Q: The target is an HPt domain-containing protein from Thermodesulfobacteriota: MADLQWNRDFALEQTGGDEELLEELLELFTISSAGDLEELKAAVAAEDPEEVIKAAHSIKGASASLGIEAIRELALAMEEDARQGSIGVARSRLAELEDLLALVQRI

The starting binder is a nanobody, with each chain numbered sequentially: EVQLVESGGGLVQPGRSLTLSCAASGSTFGPPIYGWYRQAPGKQRELVAAIAGERTLYADSVKGRFTISRDNAKNSIYLQMNSLRPEDTALYYCARFPAENLLVAYWGQGTQVTVSS

Folding the sequences together gives this model.
């Protein structure tokens, strides 16, 4: 079962305790990461590590800023693997990332 | 340095339309997220619409009436506001969020929209 390992206290602290702002940032994360996911799928299909780096880096930074640890760790693994010229991690764990991103919409 | 300049606000009658524009200058790392926010007197600022790539998000109060769009060649973002109501009266702000750090937002100075008979 997928688990976001979401550090809500960290995320809320980053907004200065503003719960409404946090909800808005999560919505923005959802639309931005959905676009990055589509780019990541295309990069895997094209076997293009440079495009994997770009998409994974964006997802990693956004999830880190909001304390969504499971997504950050997975995106980091994809990025590191792609920087070595491999798309293997991205290809094998793409479905896992998609499931985690879908979970964000439910919080 | 990122700068955002809104325009297109004004006084209009209920039921009419307005198009707001936001001219963006400067660049940041990665593809940006743009949003339109509004703040009515005595109320908190609220998200109206956002766009990231081809994906959009709208507040429930404006769905079906407002459309956000982007022209990458002009580095401009638009808010088409149809069927305007007095409740839409507010100062409208353009915002830009770097995708890799959503906590760092750039804001314009705002453009006033007043919907009144």
């Amino acid at each position: 079962m997928a688990d976001l390992q979401w550090n809500r206290d960290f995320a809320l602290e980053q907004t200065g305790g503003d719960e409404e702002l946090l909800e808005e940032l999560l919505e923005l994360f959802t639309i931005s990461s959905a676009g990055d996911l589509e780019e990541l799928k295309a990069a895997v299909a094209a076997e293009d590590p440079e495009e994997v780096i770009k998409a994974a880096h964006s997802i990693k930074g956004a999830s880190a800023s909001l304390g969504i640890e499971a997504i950050r760790e997975l995106a980091l693994a994809m990025e590191e693997d792609a920087r070595q010229g491999s798309i293997g991690v991205a290809r094998s764990r793409l479905a896992e990332l998609e499931d985690l991103l879908a979970l964000v919409q439910r919080i | 340095e990122v700068q955002l300049v809104e325009s297109g606000g004004g006084l209009v009658q209920p039921g009419r339309s307005l198009t707001l524009s936001c001219a963006a200058s400067g660049s940041t790392f990665g593809p940006p997220i743009y949003g339109w926010y509004r703040q009515a007197p005595g109320k908190q600022r609220e998200l109206v619409a956002a766009i990231a790539g081809e994906r959009t998000l709208y507040a429930d109060s404006v769905k079906g009436r407002f459309t956000i769009s982007r022209d990458n060649a002009k580095n401009s973002i638009y808010l088409q506001m149809n069927s305007l109501r007095p409740e839409d009266t507010a100062l409208y702000y353009c915002a830009r969020f770097p995708a890799e750090n959503l906590l760092v937002a750039y804001w314009g100075q705002g453009t006033q929209v007043t919907v009144s008979s």

A: All structures and binding changes here are computed predictions, not measurements.

Q: The first trial swaps binder Phe29 to Leu, in CDR1. Does it retain, exceed or fall short of the binding of the starting baseline?

A: It is predicted to retain it. Phe29 rests against target His57, while the smaller leucine finds no steady partner, which suggests that this contact adds little. The baseline keeps Phe29.

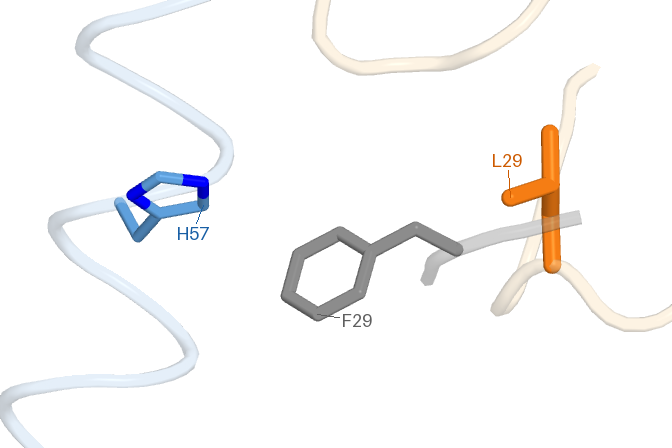
Binder Phe29 to Leu beside target His57, with the old side chain gray, the new one orange and the target blue. These views use one predicted model apiece and draw its polar contacts as dashes; only those that persist from model to model count as bonds in the text.

Q: Is binder Arg55 to Glu, in CDR2, likely to strengthen binding?

A: No, it is predicted to be neutral, so Arg55 stays. Both side chains lie against target Ile31 and Ala34, but only arginine forms a salt bridge with target Glu38. That bridge seems dispensable, since even reversing the charge is tolerated.

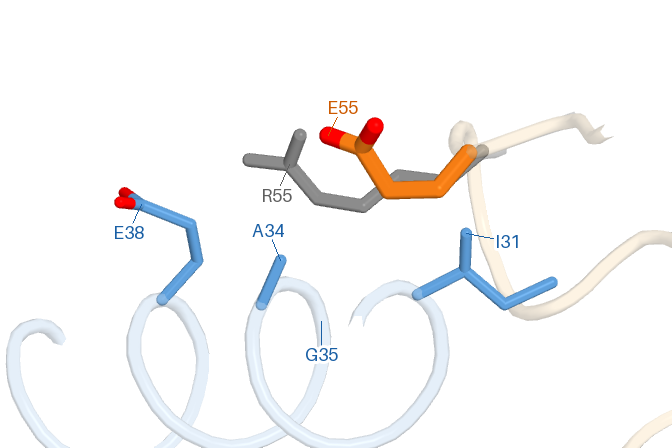
Binder Arg55 to Glu, with target Ile31, Ala34 and Glu38.

Q: Does binder Ile33 to Val, in CDR1, tend to improve or spoil binding?

A: It improves predicted binding, and Val33 enters the baseline. Isoleucine touches target Leu28 and Ser32, whereas valine, one carbon smaller, keeps only Ser32 in this model. Meanwhile, binder Leu102 gains contact with target Leu28, and binder Leu103 with target Leu25. Less bulk may let CDR3 settle against these helical leucines.

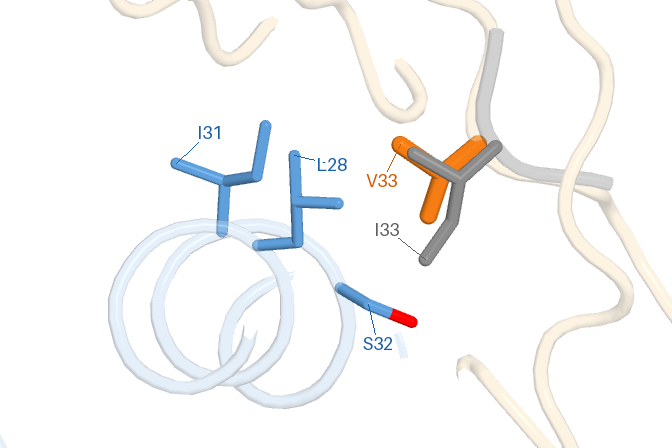
Binder Ile33 to Val, with target Leu28, Ile31 and Ser32.

Q: Does binder Leu102 to Trp, in CDR3, match, beat or trail that baseline?

A: It trails in predicted binding. Leucine sits against target Leu28, Phe29 and Ala62. Tryptophan keeps these, adding target Ser32 and a backbone hydrogen bond to target Ser65, and other binder residues gain contacts too. However, binder Val33 loses target Ser32, binder Tyr37 loses target Glu24, and binder Glu100 loses its backbone hydrogen bond with target Ala62. The large ring may fit only by displacing its neighbours.

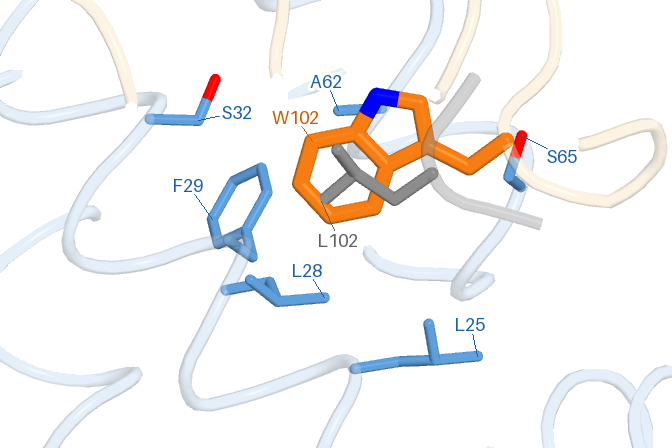
Binder Leu102 to Trp, with target Leu28, Phe29, Ser32, Ala62 and Ser65.

Q: Is binder Phe97 to Tyr, also in CDR3, likely to strengthen binding?

A: No, it is predicted to weaken it. Either ring contacts target Leu28, but with tyrosine, binder Tyr37 and Leu102 lose their packing against target Glu24 and Leu28, respectively. The backbone bond from binder Glu100 to target Ala62 also goes. Accommodating the extra hydroxyl may shift the interface.

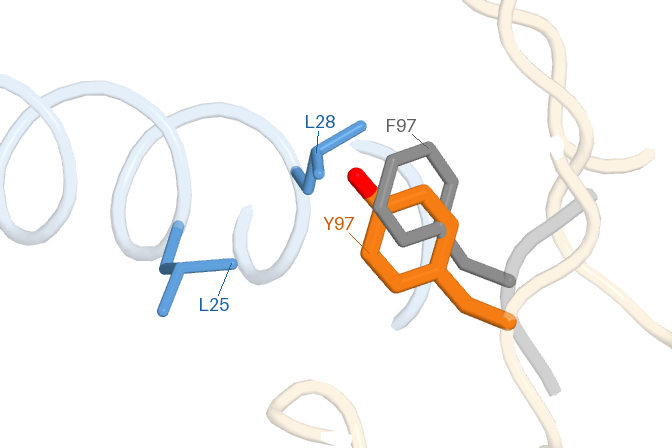
Binder Phe97 to Tyr, with target Leu25 and Leu28.

Q: Does binder Tyr34 to Asp, in CDR1, tend to help or harm binding?

A: It is predicted to help, and Asp34 is carried forward. Neither the aromatic ring nor the small acidic side chain has a steady contact with the target, so the contacts do not explain the gain.

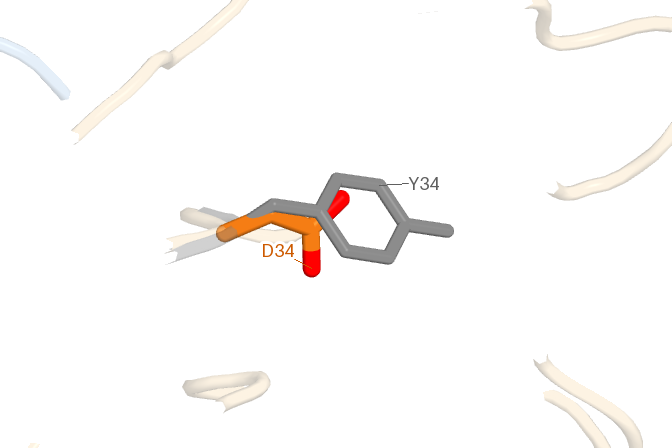
Binder Tyr34 to Asp, with no target residue close enough to be drawn.

Q: Does binder Asn101 to Ser, in CDR3, retain, exceed or fall short of the baseline's binding?

A: It falls far short in the prediction. Asparagine only grazes target Ala62 and Ser65, and serine grazes Ser65 alone. So small a change in contact does not account for so large a loss. An effect on the loop's shape is possible.

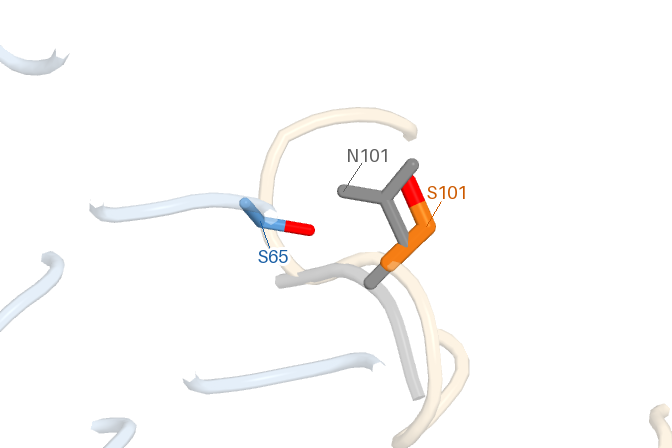
Binder Asn101 to Ser, with target Ser65.

Q: Is the neighbouring swap, binder Glu100 to Gln, likely to tighten binding?

A: No, the modelled binding is about the same, and Glu100 stays. Both residues form a backbone-to-backbone hydrogen bond with target Ala62. That bond uses no side-chain atoms, which may be why removing the charge matters little.

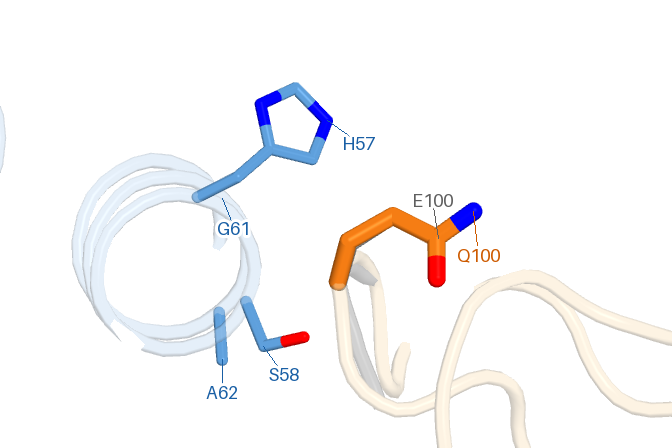
Binder Glu100 to Gln, with target His57, Ser58, Gly61 and Ala62.

Q: Does binder Ala50 to Phe, in CDR2, tend to improve or spoil binding?

A: It spoils predicted binding badly. Alanine's methyl group lies just within reach of target Leu28 and Ile31. With phenylalanine, the binder cannot be placed reliably on the target, so its new contacts are unknown. A plausible inference is that the ring has no room against this helix.

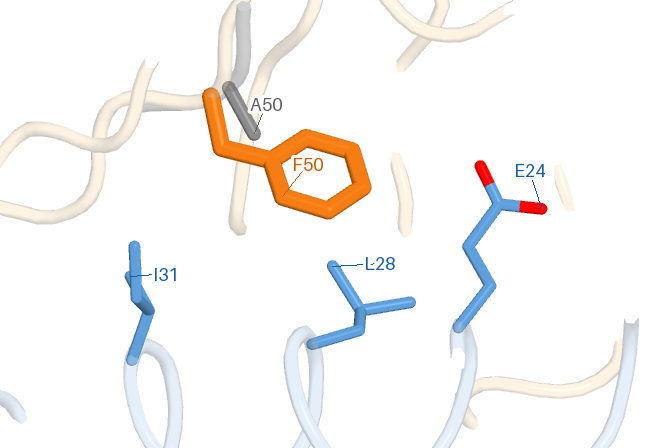
Binder Ala50 to Phe, with target Glu24, Leu28 and Ile31.

Q: Does binder Phe97 to Arg match, exceed or fall below the baseline?

A: It far exceeds it in predicted binding, and Arg97 joins Val33 and Asp34 in the baseline. Arginine keeps phenylalanine's contact with target Leu28 and adds a salt bridge to target Glu24. Its hydrocarbon stem and charged tip seem well suited to a leucine and an acid one helical turn apart. Binder Ala52 also regains contact with target Ser32, and binder Arg55 its bridge to target Glu38.

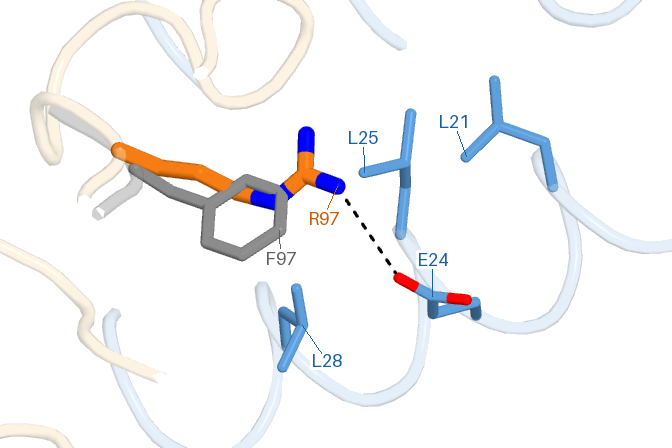
Binder Phe97 to Arg, with target Leu21, Glu24, Leu25 and Leu28.

Q: From there, is binder Arg97 to Asn likely to strengthen binding?

A: No, it is expected to weaken it. The short, neutral asparagine loses the salt bridge to target Glu24 and scarcely reaches target Leu28. Binder Tyr37 also loses its hydrogen bond and packing with Glu24, and binder Ala52 parts from target Ser32. Polarity alone appears to be no substitute for arginine's reach and charge.

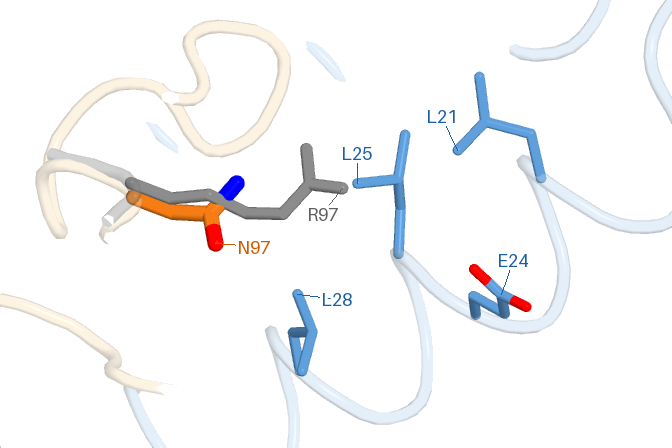
Binder Arg97 to Asn, with target Leu21, Glu24, Leu25 and Leu28.

Q: Does binder Asn101 to Leu tend to improve or spoil binding?

A: It seems to do neither in the prediction, so Asn101 stays. Of asparagine's faint contacts with target Ala62 and Ser65, leucine keeps only the latter. Binder Glu100 picks up target Ser58, and binder Leu103 target Thr15. Since leucine is tolerated and serine is not, size may matter more here than the amide group.

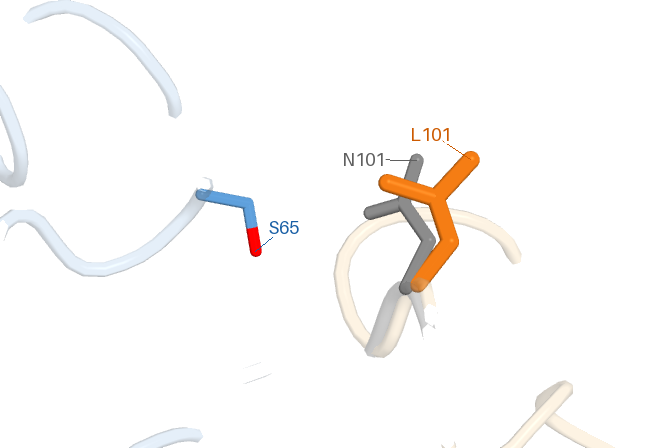
Binder Asn101 to Leu, with target Ser65.

Q: Does binder Leu103 to Ser, in CDR3, retain, exceed or fall short of the baseline's binding?

A: It is predicted to fall short. Leucine nestles against target Gln14, Leu25 and Ser65, all of which serine merely brushes. Binder Leu102 gains a backbone hydrogen bond to target Ser65 but loses target Leu28. A small polar side chain probably leaves this partly hydrophobic patch underfilled.

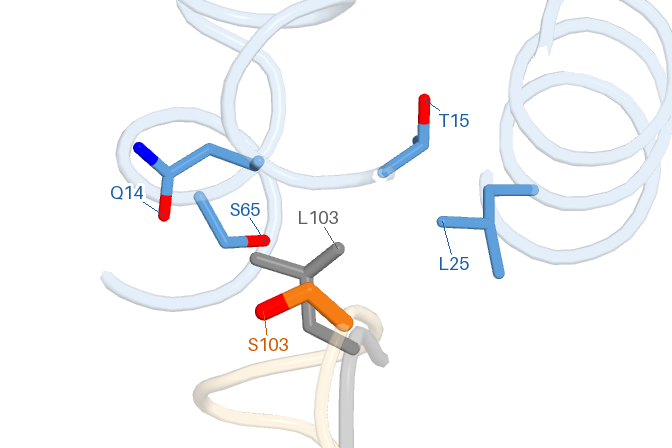
Binder Leu103 to Ser, with target Gln14, Thr15, Leu25 and Ser65.

Q: On the present baseline, is binder Arg55 to Glu likely to strengthen binding?

A: No, the prediction is again neutral, and Arg55 remains. Glutamate gives up the salt bridge to target Glu38 while staying against target Ile31 and Ala34. Seeing this in two backgrounds supports the idea that a salt bridge can be present yet contribute little.

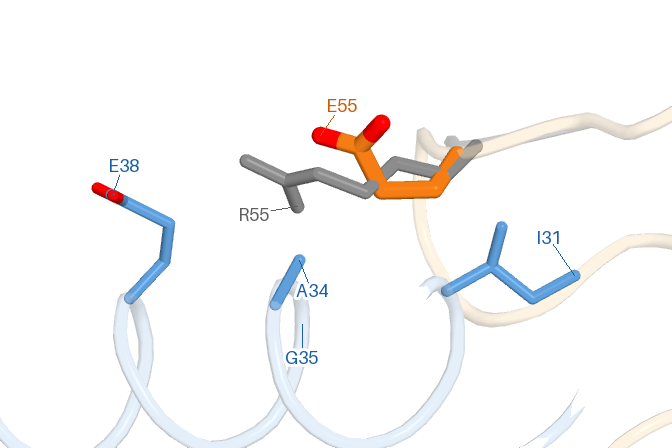
Binder Arg55 to Glu, with target Ile31, Ala34, Gly35 and Glu38.

Q: Does binder Leu103 to Arg tend to help or harm binding?

A: It harms predicted binding. Arginine keeps leucine's contacts with target Gln14 and Ser65 but loses target Leu25, and the bridge from binder Arg55 to target Glu38 disappears. Both serine and arginine give up close contact with Leu25, suggesting that this position needs hydrophobic character as well as size.

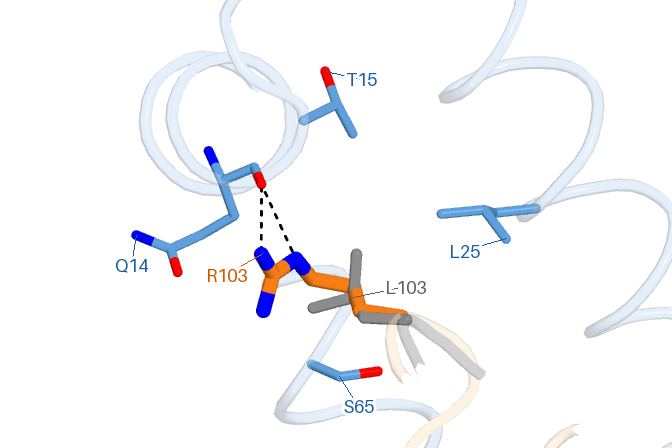
Binder Leu103 to Arg, with target Gln14, Thr15, Leu25 and Ser65.

Q: Does binder Glu100 to Asp match, beat or trail the baseline?

A: It roughly matches it in computed binding, so Glu100 is kept. The shorter acid preserves the backbone hydrogen bond with target Ala62, and binder Phe29 gains contact with target Ser58 without evident benefit. As in the glutamine trial, the backbone seems to be what counts.

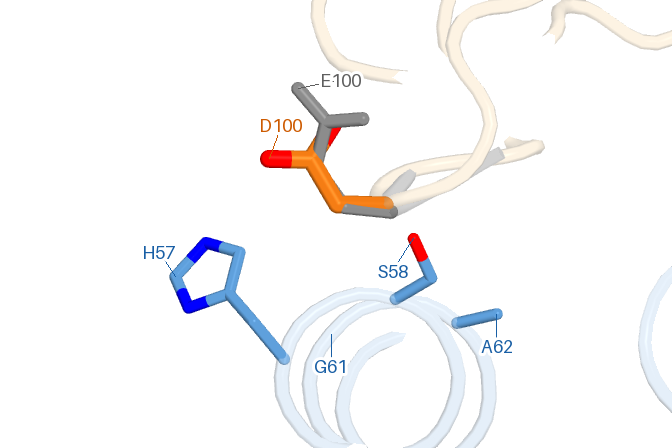
Binder Glu100 to Asp, with target His57, Ser58, Gly61 and Ala62.

Q: Is binder Leu102 to Tyr likely to strengthen binding?

A: No, it is predicted to weaken it. Tyrosine keeps leucine's contacts with target Leu28, Phe29 and Ala62 and adds a hydrogen bond to target Ser32. But binder Arg97 loses its packing against target Leu28, and binder Leu103 against target Leu25. Like tryptophan, it seems to gain contacts at its neighbours' expense.

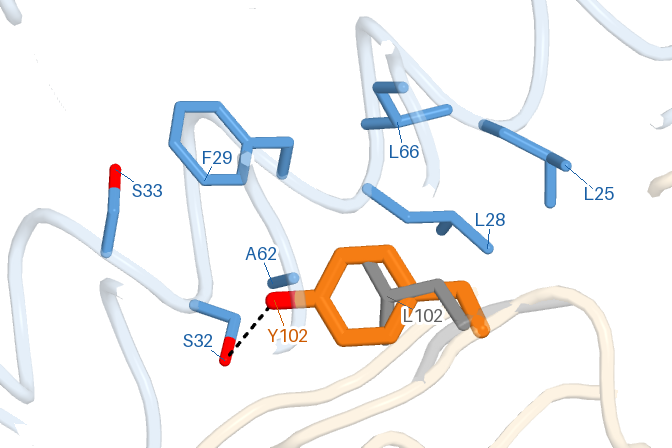
Binder Leu102 to Tyr, with target Leu25, Leu28, Phe29, Ser32 and Ala62.

Q: Which design ranks best overall?

A: The one combining Ile33 to Val, Tyr34 to Asp and Phe97 to Arg. Its predicted binding is far better than the starting binder's, and its interface is modelled with confidence. Its sequence is: EVQLVESGGGLVQPGRSLTLSCAASGSTFGPPVDGWYRQAPGKQRELVAAIAGERTLYADSVKGRFTISRDNAKNSIYLQMNSLRPEDTALYYCARRPAENLLVAYWGQGTQVTVSS

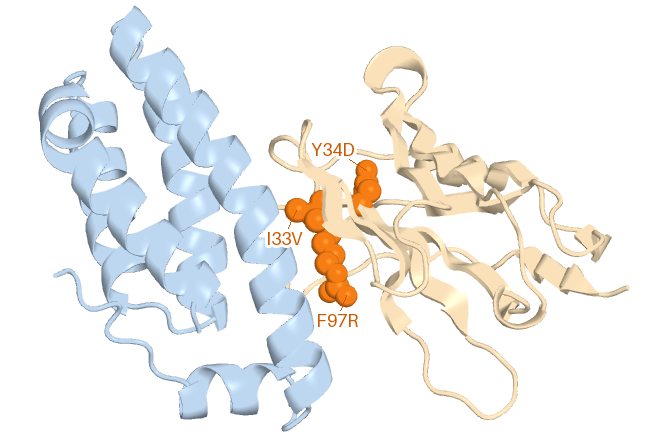
The whole final complex, with the target pale blue, the binder pale orange and the side chains that differ from the start as orange spheres.

Q: What does this target want from a binder?

A: The predictions favor hydrophobic packing on its helices, with a positive charge beside target Glu24. Binder Arg97 supplies both, pairing with Glu24 while lying against target Leu28. The binder's framework residues Tyr37 and Leu47 also meet Glu24, and its Ala52 and Leu57 lie along the same helix, though no trial varies these four.

In the binder's CDR3, leucine is favored at 102, against target Leu28, Phe29 and Ala62, and at 103, against target Gln14, Leu25 and Ser65. Compact side chains suit binder positions 50 and 33, where valine touches both target Leu28 and Ser32 in the final model. Binder Asp34 is favored for reasons the contacts do not reveal, while positions 29, 55 and 100 tolerate the swaps tried.

The predictions argue against large aromatics at binder position 102, serine or arginine at 103, and tyrosine or asparagine at 97. They argue most strongly against phenylalanine at 50 and serine at 101.